# Editing a nanobody against a DUF4326 domain protein

A helix-borne arginine is the most distinctive residue of the site on this target, a DUF4326 domain-containing protein from a marine sediment metagenome. The binder is a 118-residue nanobody. All structures and binding effects described here are predicted, not measured.

Target sequence: MRTRVTNIRYTFIDTRLIGTIRIDRTTIFGNPFKIKKGCTRKQSIEKFKSYFYNRIKTDKVFRQRIKALGGHVLGCWCKPLLCHGDIIVEYLDSENEKKKTYNRIG

Starting nanobody: QVKLEESGGGLVQAGGSLRLSCAASGSTSSILVMGWFRQAPGKEREFVADIIMKNGDTYYADSVKGRFTIYRDNYKNTVYLQMNSLKPEDTAVYYCNAFAGFFLPDYWGQGTQVTVSS

The two are predicted to dock like this:
Amino acid sequence: MRTRVTNIRYTFIDTRLIGTIRIDRTTIFGNPFKIKKGCTRKQSIEKFKSYFYNRIKTDKVFRQRIKALGGHVLGCWCKPLLCHGDIIVEYLDSENEKKKTYNRIG
Amino acid sequence: QVKLEESGGGLVQAGGSLRLSCAASGSTSSILVMGWFRQAPGKEREFVADIIMKNGDTYYADSVKGRFTIYRDNYKNTVYLQMNSLKPEDTAVYYCNAFAGFFLPDYWGQGTQVTVSS
């Protein structure tokens, strides 16, 4: 099952989303770069991308916890707008592609 | 709510082996990652190994890689840490840890003592 992001609001009305894992700031998966005067949504997400990949490199406990999100529905408050969850999904998709390529070669 | 119960600690001579077990009960379907941390006297608690419950992917601290193996049972309720080629520096209280992806905190076991004599 492919990892995807949904708006948390839908988890209150759609029983198919009961297992949704929150990625907002109530969890370790949240984006610490708030949208505010001087920091647009795009800027916030760009800051998150740099932070996220640095943390993936330097904090292997965090990396394993992110990898554990694979195959789950992730919940944020931003969708359908662009959000940091899109960065997490992009990372997880790239890891799956590396695994497929590795298996094909090896 | 999740409860974690460790077992399998004890006293062993250097070069020996032990197997730790951690049985999870309660809302275990919410657990994303299970693993082990350890704390020696006067030291901070340190990561040992973990396993992603959905797919079995493992990760090990450099200090134990090649000597320790983490794995889970068929029902995914119990996680084991096989510890081979034990050294005196492995002496610590070993804590089972479960991460459920919710707001803090993680779930922790009570700990099991491992003592490796020279």
């Amino acid at each position: 099952m492919r990892t995807r992001v949904t708006n948390i609001r839908y988890t209150f009305i759609d029983t198919r989303l009961i297992g949704t894992i929150r990625i907002d700031r109530t969890t370790i998966f949240g984006n610490p770069f708030k949208i505010k005067k001087g920091c647009t949504r795009k800027q916030s997400i760009e800051k998150f991308k740099s932070y996220f990949y640095n943390r993936i490199k330097t904090d292997k406990v965090f990396r394993q916890r992110i990898k554990a999100l694979g195959g789950h529905v992730l919940g944020c408050w931003c969708k359908p707008l662009l959000c940091h969850g899109d960065i997490i999904v992009e990372y997880l998709d790239s890891e799956n592609e590396k695994k497929k390529t590795y298996n094909r070669i090896g | 709510q999740v409860k974690l119960e460790e077992s399998g600690g004890g006293l062993v001579q250097a070069g020996g082996s032990l197997r730790l077990s951690c049985a999870a009960s309660g809302s275990t379907s919410s657990i994303l990652v299970m693993g082990w941390f350890r704390q020696a006297p006067g030291k901070e608690r340190e990561f040992v190994a973990d396993i992603i419950m959905k797919n079995g992917d493992t990760y090990y601290a450099d200090s134990v890689k090649g000597r320790f193996t983490i794995y889970r049972d068929n029902y995914k309720n119990t996680v084991y840490l096989q510890m081979n080629s034990l050294k005196p520096e492995d002496t610590a209280v070993y804590y089972c840890n479960a991460f459920a992806g919710f707001f803090l905190p993680d779930y922790w076991g009570q700990g099991t003592q491992v003592t490796v004599s020279s």

Numbering is sequential along each chain, with no antibody scheme applied. At the start, the target's arginine, R65, forms a salt bridge with binder D106 and a hydrogen bond with binder N97, and lies against binder V33 and F99. CDR2 covers nearby helical residues, including target Q64 and K67. Each candidate carries one nanobody edit and is compared with the baseline, the best design so far.

## D106T

D106T, in CDR3, decreases predicted affinity. The aspartate forms a salt bridge with target R65, whereas the neutral threonine only grazes it. Binder L104 gains contact with target T27 and F29, but this apparently cannot make up for the lost charge pair. The edit is dropped.

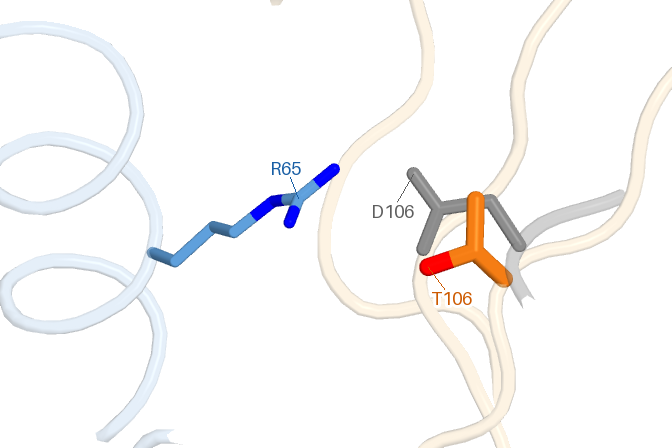
D106T beside target R65, with the old side chain in gray, the new one in orange and target residues in blue. Each close-up shows one of several predicted models, with close polar atoms joined by dashes; the text follows the consensus of the predictions, so the two can differ.

## N55D

With N55D, in CDR2, predicted affinity is essentially unchanged. The asparagine has no lasting contact with the target, and the aspartate forms a salt bridge with target K99. The cost of stripping water from both charges may cancel the benefit. N55 stays.

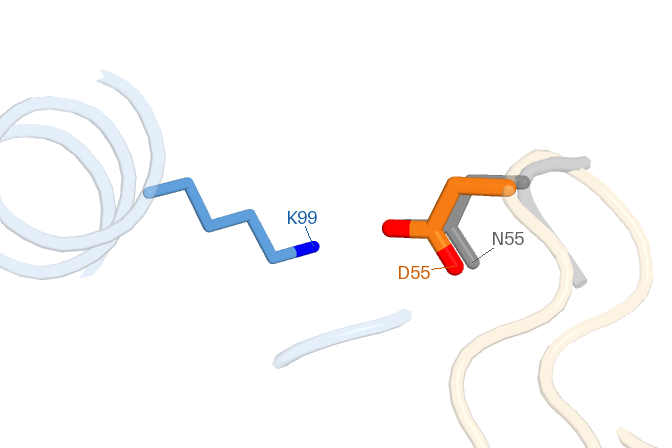
N55D with target K99.

## M53R

The CDR2 edit M53R leaves predicted affinity about where it was. Neither methionine nor arginine engages the target consistently, so the added positive charge seems to have no partner. The baseline stands.

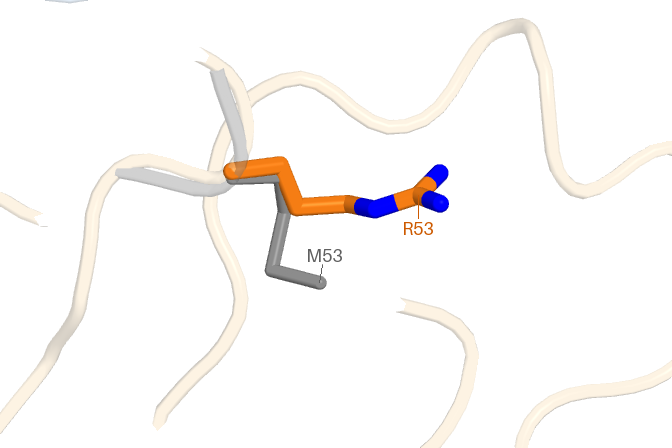
M53R, with no target residue near enough to draw.

## F99L

Predicted affinity decreases sharply with F99L, in CDR3. The phenylalanine rests against target I28, F29 and R65, linking a hydrophobic loop to the helix. With leucine, the nanobody cannot be placed reliably. Hydrophobicity alone appears insufficient here, and the ring's size and flat face probably matter. The edit is discarded.

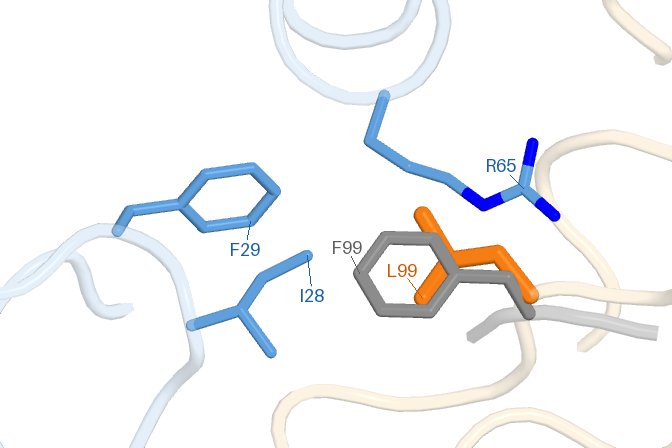
F99L with target I28, F29 and R65.

## D57V

D57V, in CDR2, brings a decrease in predicted affinity. The aspartate's salt bridge with target K67 gives way to a hydrogen bond from the valine's backbone to target Q64, and binder F103 gains a backbone hydrogen bond with target T26. A branched, nonpolar side chain may be poorly suited to these charged surroundings. D57 remains.

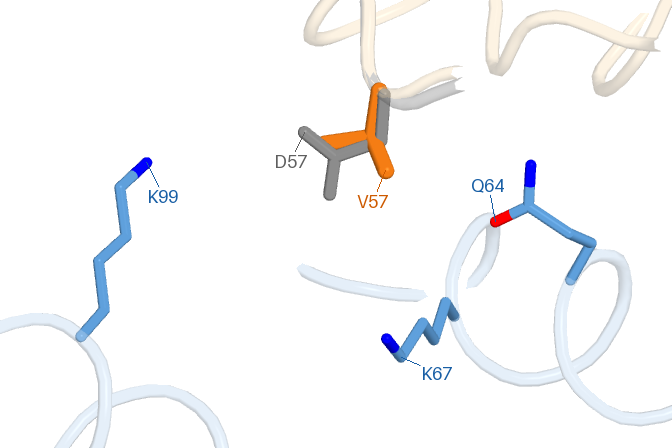
D57V with target Q64, K67 and K99.

## D50I

For D50I, in CDR2, the decrease in predicted affinity is large. The aspartate sits against target Q64 and hydrogen-bonds to it, while the isoleucine candidate has no dependable binding geometry. Isoleucine cannot accept a hydrogen bond through its side chain, which plausibly leaves the glutamine's amide unsatisfied. The baseline keeps D50.

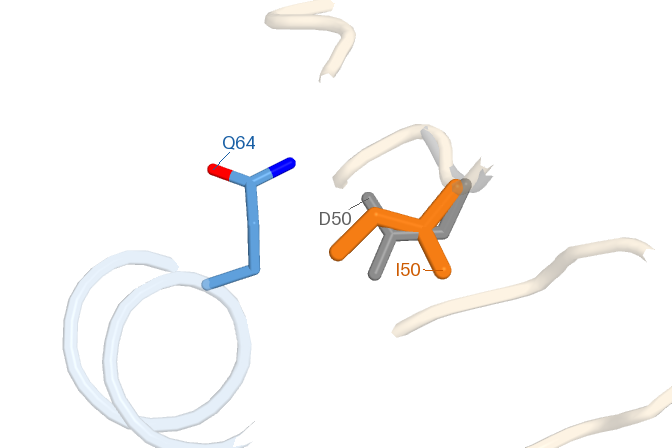
D50I with target Q64, the variant overlaid on the earlier design's pose.

## I52N

I52N, also in CDR2, decreases predicted affinity substantially. The isoleucine nestles against target Q64, K67 and A68, where an alanine and the aliphatic stems of longer side chains can offer a nonpolar surface. The asparagine candidate yields no trustworthy pose. A smaller, polar group probably fits this surface poorly, and the edit is set aside.

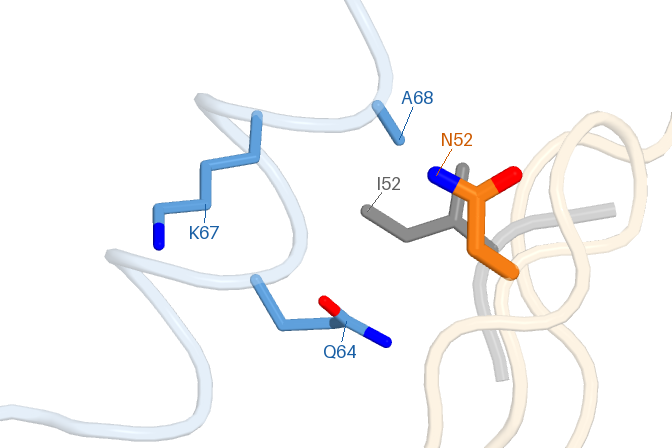
I52N with target Q64, K67 and A68.

## P105K

Predicted affinity increases with P105K, in CDR3. Neither proline nor lysine holds a contact with the target, but neighbouring binder L104 now settles against target I21, T27 and F29. The effect seems indirect: removing proline's backbone constraint may let the loop bring its leucine to this largely hydrophobic patch. This candidate becomes the baseline.

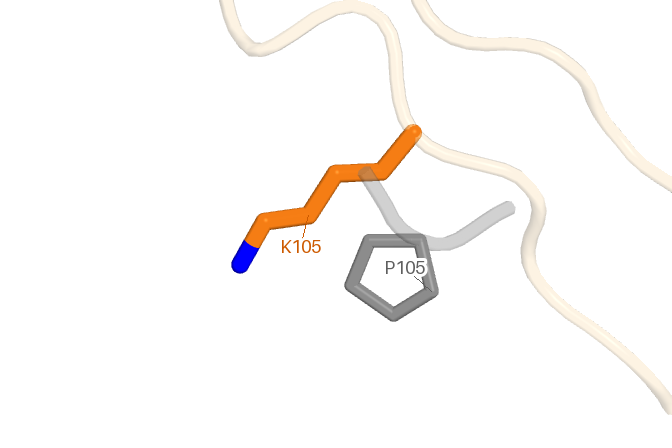
P105K, with no target residue within drawing range.

## D57N

D57N makes no appreciable difference to predicted affinity. In the new baseline, the aspartate pairs with target K99. Asparagine gives up that salt bridge and only brushes target Q64, which suggests that the charge is dispensable when the side chain stays polar. The edit is not adopted.

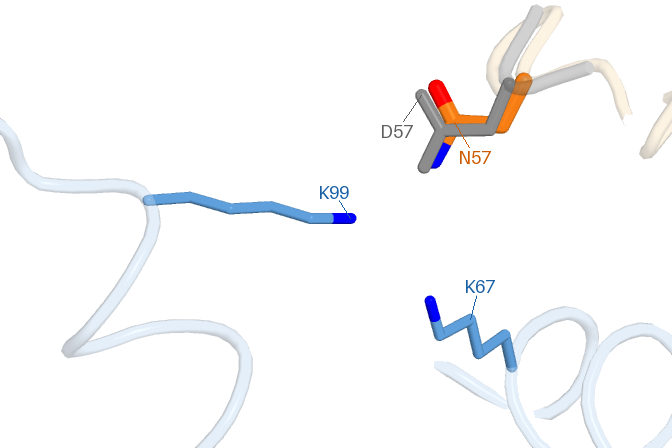
D57N with target K67 and K99.

## V33Q

A steep decrease in predicted affinity follows V33Q, in CDR1. The valine lies against target R65, whereas glutamine contacts target A68 and hydrogen-bonds to the backbone of target Q64. Binder L32 gains contact with target H72, but binder I52 loses its contact with Q64. The longer, polar side chain probably disturbs a close fit that is worth more than the new bond. V33 is retained.

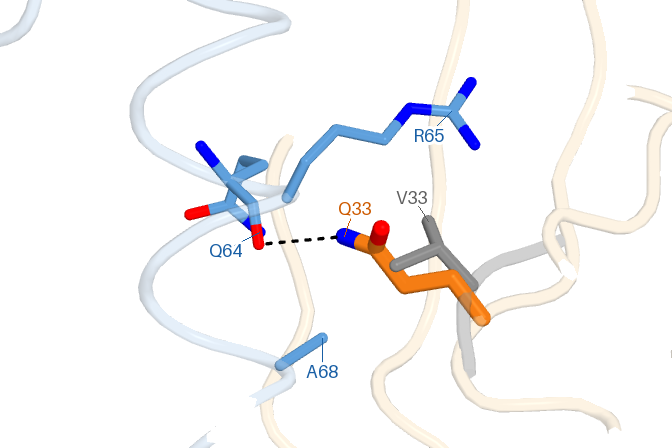
V33Q with target Q64, R65 and A68.

## L104Y

With L104Y, in CDR3, predicted affinity decreases. Leucine touches target I21, T27 and F29. Tyrosine keeps T27, lies along target R22 and hydrogen-bonds to its backbone, but leaves I21 and F29. Trading those hydrophobic partners for a polar bond appears unfavorable, and the baseline is unchanged.

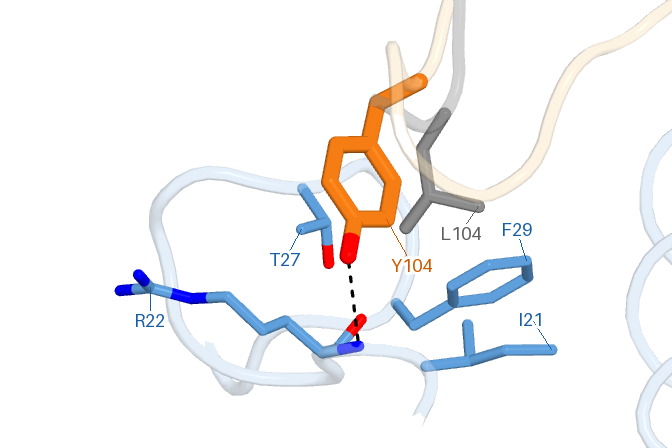
L104Y with target I21, R22, T27 and F29.

## F99H

F99H decreases predicted affinity by a wide margin. Histidine preserves the phenylalanine's contacts with target I28 and R65 but no longer reaches target F29. A smaller, more polar ring seems an inadequate substitute. Together with the leucine result, this suggests a need for both bulk and a nonpolar aromatic face. The edit is dropped.

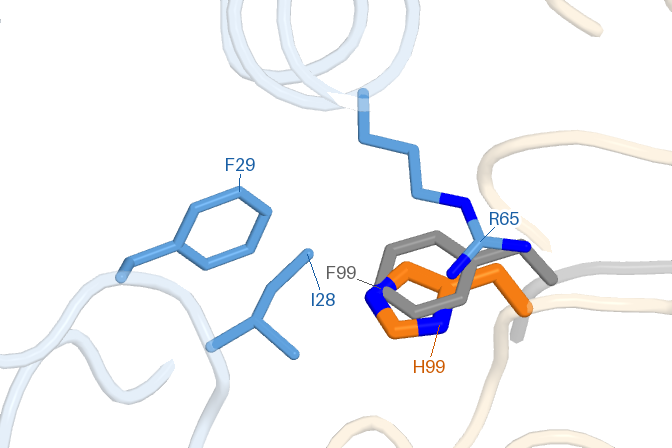
F99H with target I28, F29 and R65.

## F99E

Under F99E, predicted affinity decreases greatly. The ring that meets target I28, F29 and R65 is gone, and no reliable arrangement of the complex emerges. Glutamate could in principle pair with the arginine, but placing a charge against I28 and F29 is likely to be costly. Phenylalanine stays.

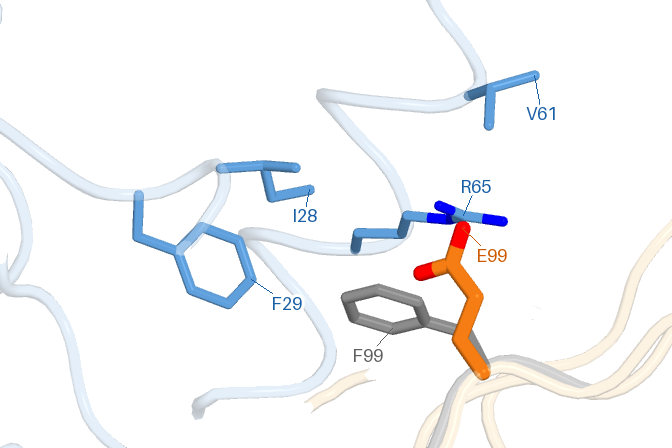
F99E with target I28, F29, V61 and R65, the variant superimposed on the earlier design's pose.

## D57S

Predicted affinity holds roughly level with D57S. The salt bridge to target K99 is replaced by a hydrogen bond from the serine's backbone to target Q64. Valine makes the same kind of bond on the earlier baseline yet fares worse, so polarity or shape may be what separates them. The baseline keeps its aspartate.

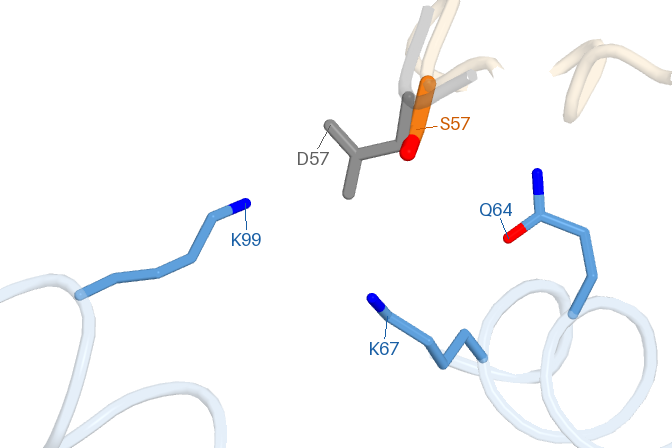
D57S with target Q64, K67 and K99.

## D57E

D57E has little effect on predicted affinity. Aspartate pairs with target K99, and the longer glutamate forms salt bridges with both K67 and K99. Since neither removing nor adding charge pairs matters much among the polar variants, these bridges probably contribute little. The edit is not carried forward.

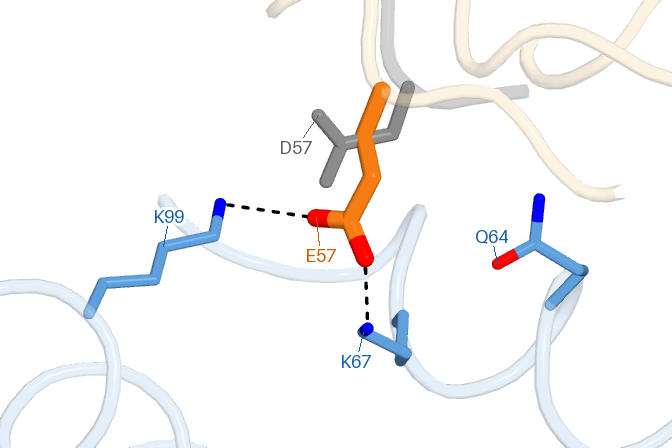
D57E with target Q64, K67 and K99.

## F102I

The CDR3 edit F102I increases predicted affinity. Phenylalanine has no stable contact, whereas isoleucine fits against target G19 and T20 and forms a backbone-to-backbone hydrogen bond with target R22. Binder F103 also gains contact with target R22 and T26, and binder L32 with target H72. Isoleucine's β-branching favors an extended backbone, which may help CDR3 align with the target loop. The edit joins P105K in the baseline.

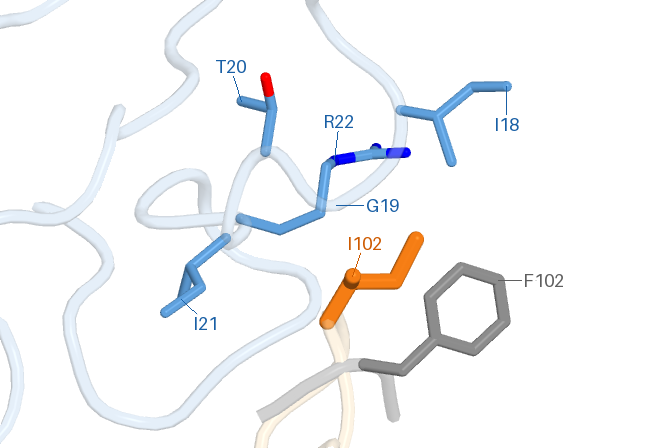
F102I with target I18, G19, T20, I21 and R22.

## F103G

Predicted affinity decreases with F103G, in CDR3. The phenylalanine rests against target R22 and T26, and glycine keeps neither contact. Binder I102 also loses its contact with target T20 and its backbone bond to R22, while binder L104 loses target I21. The missing ring and glycine's flexibility probably loosen this whole stretch. F103 is retained.

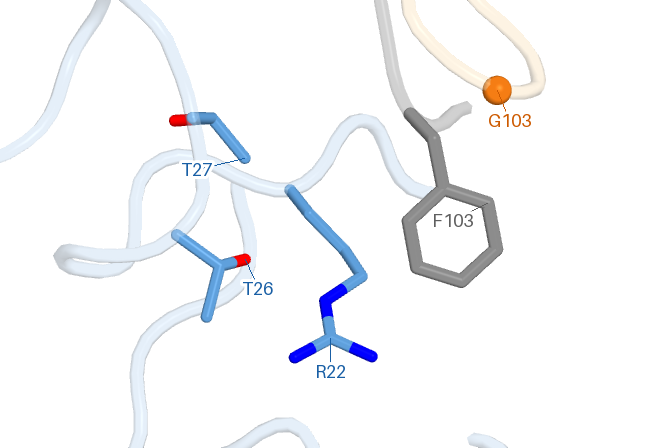
F103G with target R22, T26 and T27.

## I52Y

I52Y produces a large decrease in predicted affinity. Like isoleucine, tyrosine contacts target Q64, K67 and A68, and it adds a hydrogen bond to the Q64 backbone. The backbone of binder Y60 also gains a hydrogen bond to target K60. However, binder V33 loses contact with target R65, binder D50 no longer nestles against Q64, and binder D57 loses a salt bridge to K67. The bulky ring seems to displace its neighbours from the helix, and the edit is discarded.

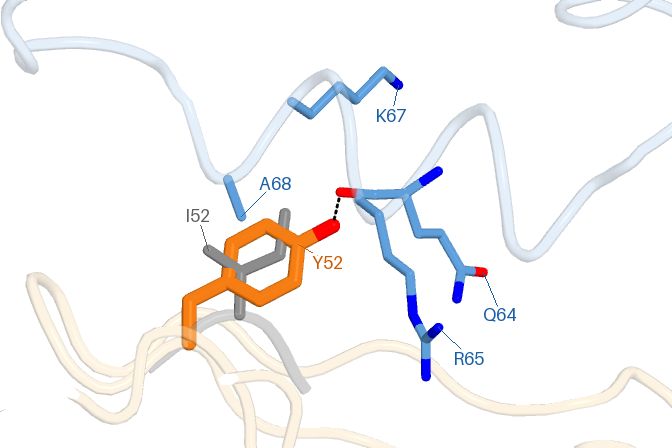
I52Y with target Q64, R65, K67 and A68.

## I102E

With I102E, predicted affinity decreases. Glutamate retains neither the isoleucine's contacts with target G19 and T20 nor its backbone bond to target R22. Binder F103 comes away from target R22 and T26, and binder N97 loses its hydrogen bond to target R65. As phenylalanine also fails to engage here, the position appears to prefer a compact, branched, nonpolar residue. I102 stays.

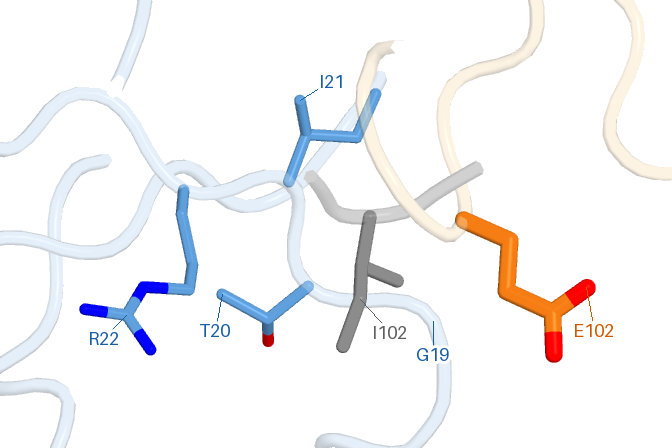
I102E with target G19, T20, I21 and R22.

## What the target wants from a binder

The best design is F102I+P105K. Its predicted affinity is much greater than that of the starting nanobody, and its interface is modelled with confidence.

Final nanobody: QVKLEESGGGLVQAGGSLRLSCAASGSTSSILVMGWFRQAPGKEREFVADIIMKNGDTYYADSVKGRFTIYRDNYKNTVYLQMNSLKPEDTAVYYCNAFAGIFLKDYWGQGTQVTVSS

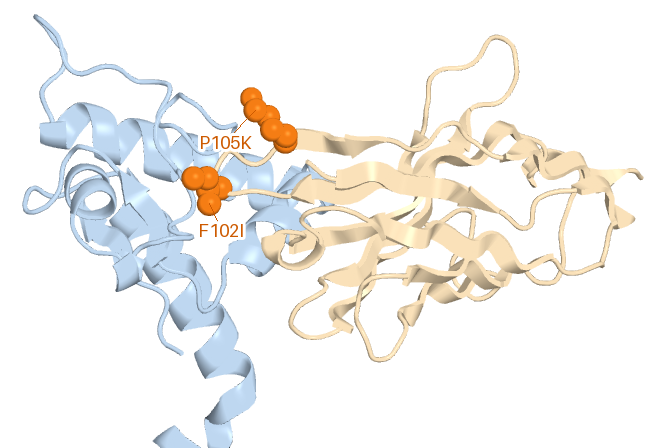
The final complex, with the target in pale blue, the binder in pale orange and the side chains that differ from the start as orange spheres.

Around target R65, the predictions favor phenylalanine at binder position 99, where it also reaches target I28 and F29, together with a small nonpolar residue at 33 and an acidic one at 106. Along the same helix, they favor a hydrogen-bond acceptor at binder position 50 for target Q64 and a medium-sized aliphatic residue at 52. Binder L32, F47, Y59 and N97 also make contacts, but no edit tests them.

Against the target loop residues from G19 to F29, the predictions favor a hydrophobic CDR3 stretch: branched isoleucine at 102, a ring at 103 and leucine at 104. Lysine is preferred to proline at 105, probably through its effect on the loop's shape. Binder positions 53 and 55 tolerate the edits tried, and 57 accepts several polar residues, though valine is disfavored.

The predictions argue against polar or oversized replacements at binder positions 33, 52 and 104, any of the tested substitutes for F99, and loss of the aspartates at 50 and 106. They also disfavor glutamate at 102 and glycine at 103. Added salt bridges to the target's lysines bring no clear predicted gain, and new hydrogen bonds do not compensate for disrupting a close nonpolar fit.